Designing a minibinder against ComE operon protein 2

The target was ComE operon protein 2 from Lactobacillaceae, possibly a single domain of it.

Target sequence: MKDERIGWPAYFMMQAAMLASRSTCTRLHVGAVVVKDGRIIASGYNGSVTGTPHCTEVGDLLVDGHCIRAVHAEQNALMQLAKMGIAAEGAEIYVTDFPCVHCTKFLLQAGIKKINYLRNYNNDKFAMSLIEAKNVALQQVPLTQADVQLVDFEKYVMEEN

Starting binder sequence: GEYDAEEIKEVIRELAELIEEAESLNKSEKARNATVLANLEKAIEADSDNAFSYSFNLREMIRESEEEEIRELARIVLDYLREKHADIYELVR

Structure prediction before any mutation:
């Protein structure tokens, strides 16, 4: 018989999706976790630089249709590793949306060996060509009803008084 | 190439059926792969460049599957995507 536990890809992607719920961006909520040796070693969601106003507080700051206020989930996760002195080399990332070309370049230069994403997001041709050229793995990892059913969050919900 | 978009969607559907029946995959793995293939079918129908992203999933299926028929159909779909999106390879030359 097959294992009835939530699989590791769905587990890590669900962690990324939960982080997206913390995003302070008005446009897109993105979450990411960096995994090495079966362990989450960093995480992030898109939001303003720590200690500065969020887009939800002061509005978007758009240049050529792109918000420059928010730091991307992938970037925040990589910077967490940098602050902690932990190498990303050989790690995987799980991110809720296909990484933009800039985040893709950073992930590749940091030594990420596998990019797992949930949603397509104008998957950039140059980003895909760089991933191909670097022989880095890339997979869509959708979350399914079967995955949601395995977690059983209702079990942990406490009744309100 | 050898397959048009309608023909390749039929190959994708057959691949999904083989995955559903595969004894080497658990229920969650089957559901995930079925969703990926449905998303690929939609991307092909939309003539979206996003479709190429699924070539990476197909390569993994070919590398890891114990089922020869799965590998054969996945390779057909992979070759279609590579031919359809050949311009991607030129961007890093």

Every structure and binding outcome described here was computed, with no experimental measurement behind it.

The first design carried Y89R, which produced far tighter predicted binding. In binder helix 4, Y89 had only rested against target E132. Arginine kept that packing and added a salt bridge to E132 and a backbone hydrogen bond to target S129. Pairing the acid with a positive charge probably outweighed the loss of a salt bridge between binder D87 and target K125. This design became the parent sequence.

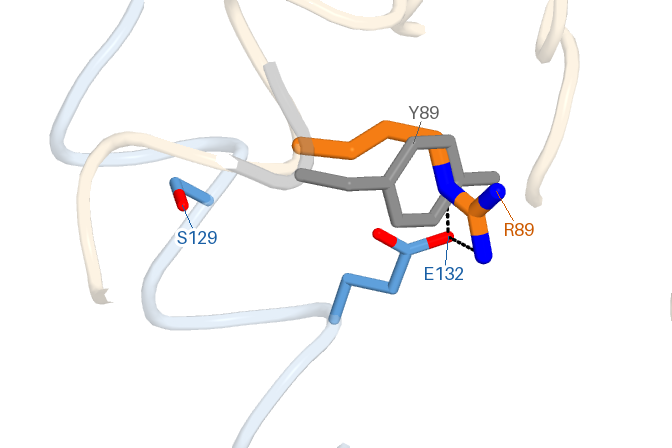
Y89R beside target S129 and E132, with the old side chain gray, the new one orange and target residues blue. Only one of the repeated predictions is pictured each time, with dashes for its possible hydrogen bonds; the text goes by what most predictions agree on, which may be fewer bonds.

With D49Y in place, the target was predicted to be engaged better than by the parent sequence. The helix 3 aspartate had formed a salt bridge with target K125. Tyrosine gave that up, but lay against target K125 and M128 and hydrogen bonded to the backbone of target N122 and N123. A ring with a polar tip apparently suited this mixed surface better than a charge. The mutation was carried forward.

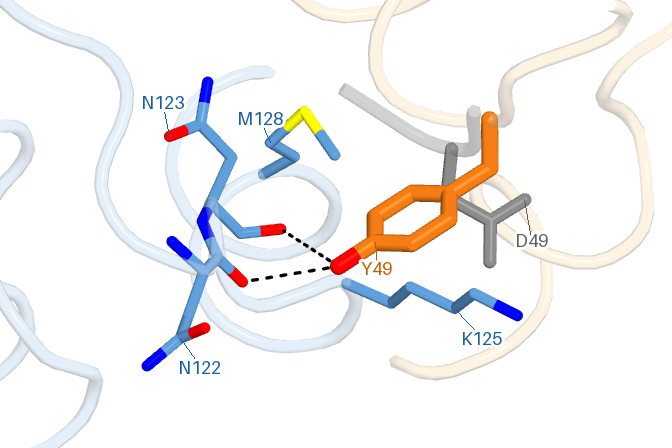
D49Y with target N122, N123, K125 and M128.

The next change was E60K, and the modelled hold on the target loosened. In binder helix 3, E60 had only grazed target A137 and L138, whereas lysine packed against Q139. Binder F56 lost touch with target M128, but other contacts formed, leaving no clear explanation. The parent sequence was retained.

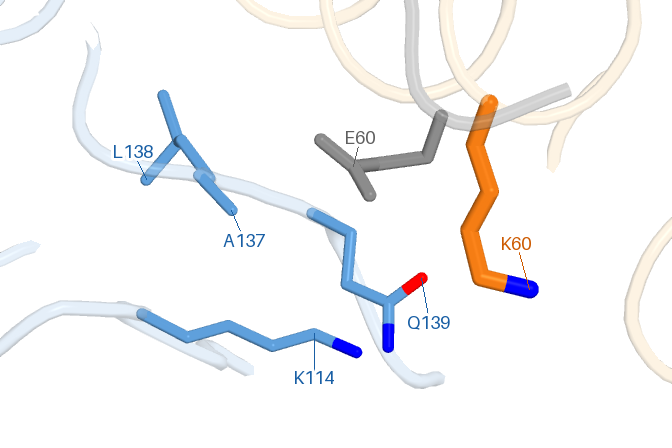
E60K with target K114, A137, L138 and Q139.

Variant N57F was predicted to preserve affinity. The helix 3 asparagine had packed on target Q139 and hydrogen bonded to the Q140 backbone, while phenylalanine merely brushed L138 and Q139. That hydrogen bond seemed dispensable, perhaps offset by new contacts from binder V36 and N50. The mutation was not kept.

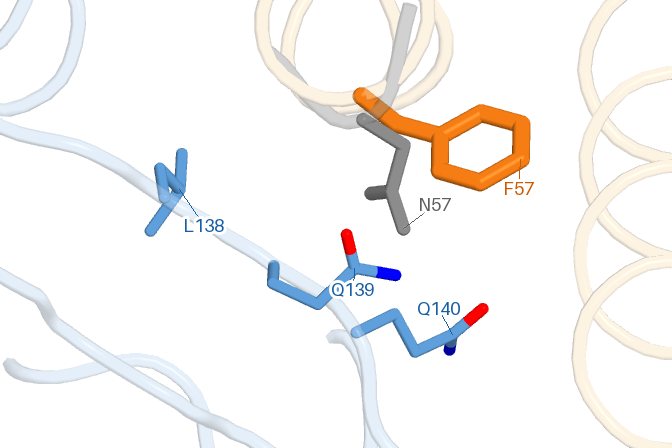
N57F with target L138, Q139 and Q140.

N50S left predicted binding essentially unaltered. The helix 3 asparagine had packed against target N123, which the shorter serine hardly reached, suggesting that this contact had contributed little. The parent sequence stayed as it was.

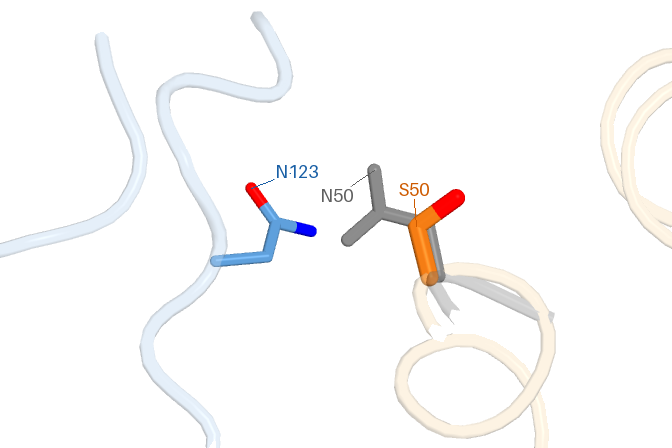
N50S with target N123.

With F52W in place, modelled engagement was far worse than for the parent sequence. Either ring packed from helix 3 onto target M128. With tryptophan, however, binder F56 lost M128, binder R82 lost its salt bridge to target E132, and binder R89 lost its hydrogen bond to target S129. Although binder R59 picked up E132, the larger ring probably disturbed a close fit. It was discarded.

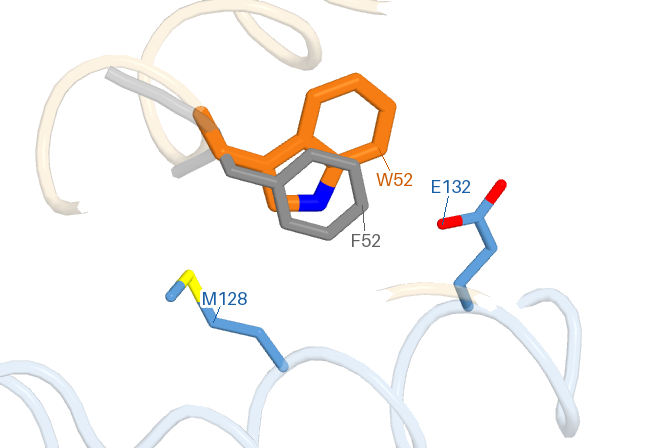
F52W with target M128 and E132.

Changing F56I and R89M together loosened the predicted hold. In binder helix 3, isoleucine kept the packing of F56 on target I131, E132 and L138 but fell short of M128. Methionine still touched E132, without the salt bridge or the hydrogen bond to target S129. Either loss could have been responsible, and neither mutation was kept.

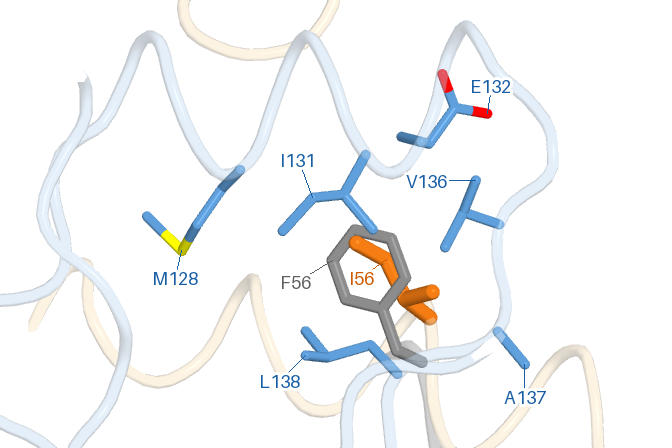
F56I with target M128, I131, E132, V136, A137 and L138.

The variant combining L18A and N50I was predicted to enhance affinity. Binder position 18, in helix 1, had no lasting target contact before or after. Isoleucine at 50 packed on target N120 as well as N123, while binder S53 lost a hydrogen bond to target Y117. Broader nonpolar packing was a plausible cause, but neither mutation was tested alone. Both entered the parent sequence.

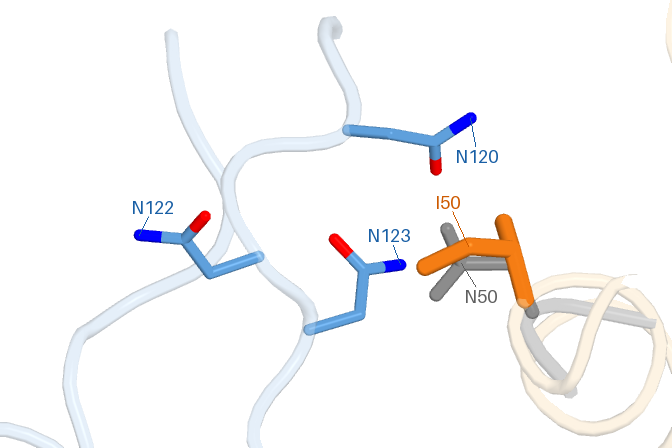
N50I with target N120, N122 and N123.

I88E produced weaker predicted binding. From binder helix 4, isoleucine had packed on target K125 and M128 and made a backbone hydrogen bond to S129. Glutamate retained only the K125 contact and formed no salt bridge there. The site appeared to prefer a hydrophobic side chain, and I88 stayed.

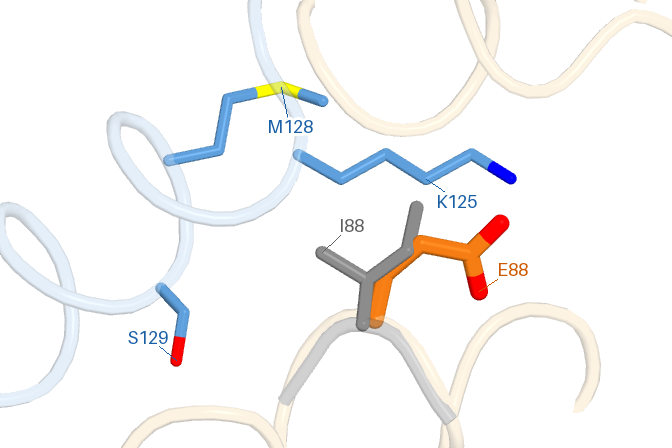
I88E with target K125, M128 and S129.

With the reversion Y49D in place, the target was predicted to be engaged worse than by the parent sequence. The salt bridge to target K125 returned, but the hydrogen bond to the target N122 backbone disappeared, as did packing on target M128 from binder positions 49 and 56. This again favored the ring over the charge, so Y49 remained.

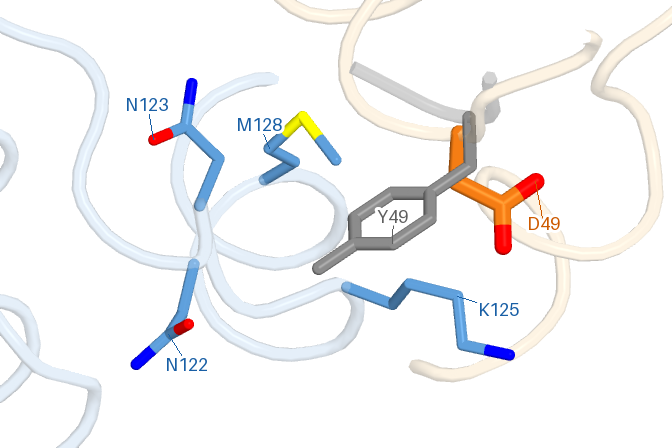
Y49D with target N122, N123, K125 and M128.

The paired change R32W and S53H made the modelled hold far looser. In binder helix 2, R32 had packed on target P9, V141 and P142, and in helix 3, S53 had hydrogen bonded to target N123. The design had no reliable bound pose, so its contacts could not be interpreted. Crowding by either larger side chain was possible, and both were dropped.

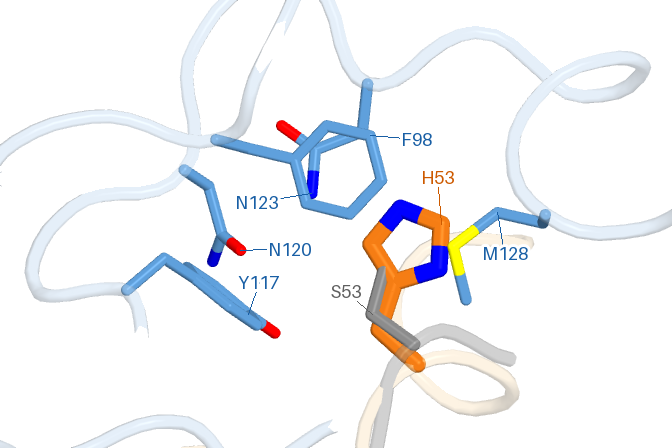
S53H with target F98, Y117, N120, N123 and M128.

The double reversion Y49D and R89Y was predicted to lower affinity greatly. Aspartate again traded contacts with target N122 and M128 for a salt bridge to K125. Tyrosine touched target E132 but lacked arginine's salt bridge and its hydrogen bond to S129. The drop exceeded that of Y49D alone, supporting a separate contribution from binder R89. The parent sequence was retained.

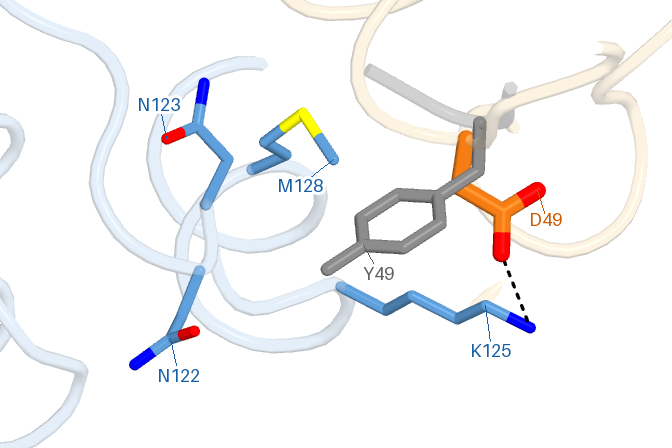
Y49D with target N122, N123, K125 and M128.

R59H produced no appreciable change in predicted binding. The helix 3 arginine had hydrogen bonded to the backbone of target V136, whereas histidine made no persistent contact. That bond apparently mattered little, and the mutation was not adopted.

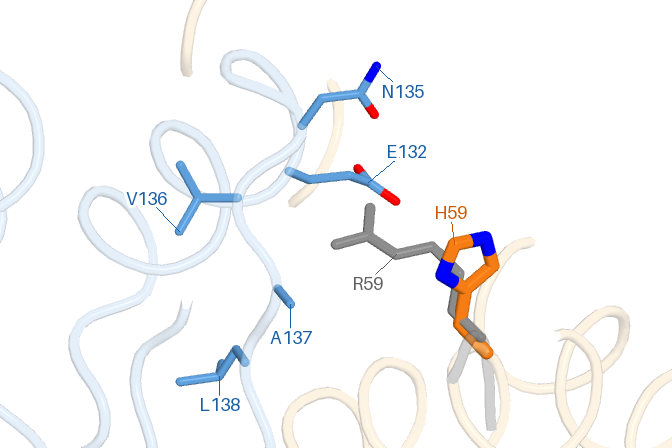
R59H with target E132, N135, V136, A137 and L138.

With K27Y and S53Y in place, computed engagement was far worse than for the parent sequence. In binder helix 2, position 27 went from grazing target E4 to packing on A146. Tyrosine at 53 replaced serine's hydrogen bond to target N123 with one to the D124 backbone, and packed on target F98, N123, M128 and L138. Meanwhile binder Y49 lost its bond to target N122, and binder I88 left target K125. The bulk at 53 may have displaced its neighbors, though K27Y could not be excluded. Neither was kept.

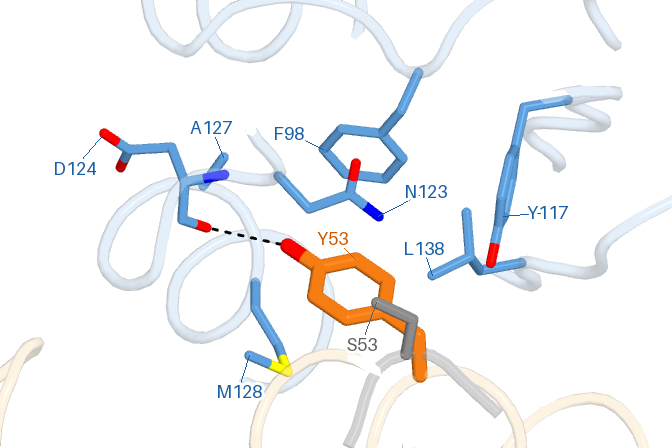
S53Y with target F98, Y117, N123, D124, A127, M128 and L138.

Changing Y49F and F56Y together greatly loosened the predicted hold. Without its hydroxyl, binder residue 49 still packed on target K125 and M128 but lost the hydrogen bond to N122. Tyrosine at 56 hydrogen bonded to target E132 and kept L138, but stopped packing on M128, I131 and E132. Removing a hydroxyl from a polar site and adding one to a largely nonpolar site could each have hurt. Both mutations were dropped.

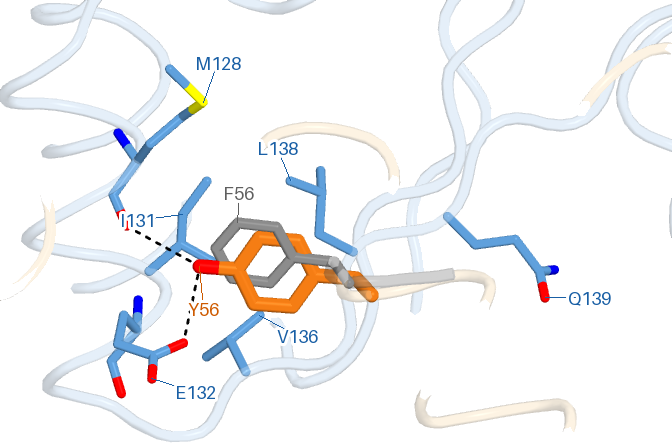
F56Y with target M128, I131, E132, V136, L138 and Q139.

Variant V92D was predicted to preserve affinity. Near the binder's C-terminus, aspartate kept valine's backbone hydrogen bond to target S129 and traded packing on A133 for packing and further hydrogen bonding with S129. The exchange seemed roughly even, and V92 stayed.

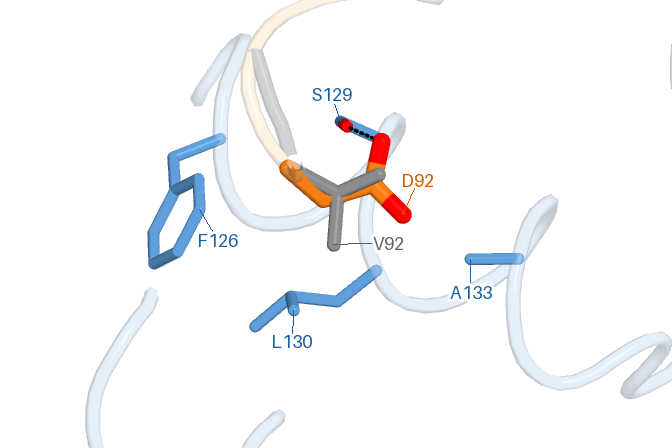
V92D with target F126, S129, L130 and A133.

L91F left modelled binding about the same. Both side chains packed from binder helix 4 onto target K125 and F126, while neighboring binder V92 shifted from target A133 to F126. Either hydrophobic residue seemed adequate, and the parent sequence was retained.

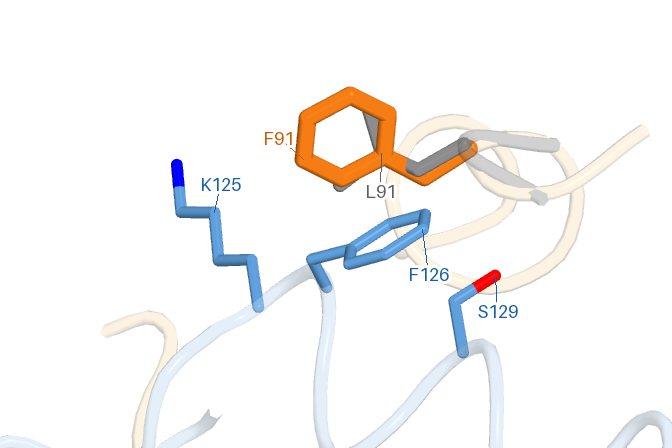
L91F with target K125, F126 and S129.

The best design overall carried L18A, D49Y, N50I and Y89R. It had a confidently modelled interface and was predicted to bind far better than the starting binder.

Final binder sequence: GEYDAEEIKEVIRELAEAIEEAESLNKSEKARNATVLANLEKAIEADSYIAFSYSFNLREMIRESEEEEIRELARIVLDYLREKHADIRELVR

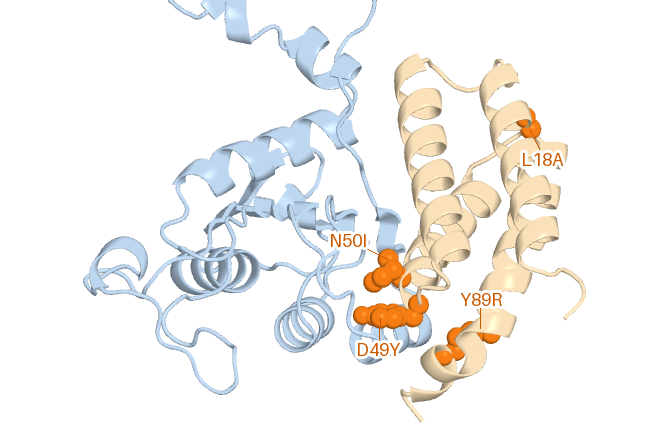
The whole final complex, with the target pale blue, the binder pale orange and side chains differing from the start as orange spheres.

Taken together, the predictions favored covering the target helix from K125 to E132 with binder helices 3 and 4. They favored arginine at binder 89 to pair with target E132, tyrosine at 49 to reach both M128 and the N122 backbone, and hydrophobic F52 and I88 against M128. With the evidence limited to paired mutations, they also leaned toward F56, a small serine at 53 and isoleucine at 50. Binder R32, T35 and V36 covered target P142, though none was varied alone. Binder positions 57, 59, 91 and 92 tolerated the substitutions tried. The predictions argued against acids at binder 49 and 88, despite nearby target K125, and against tryptophan at 52, lysine at 60 and, less certainly, bulky rings at 53.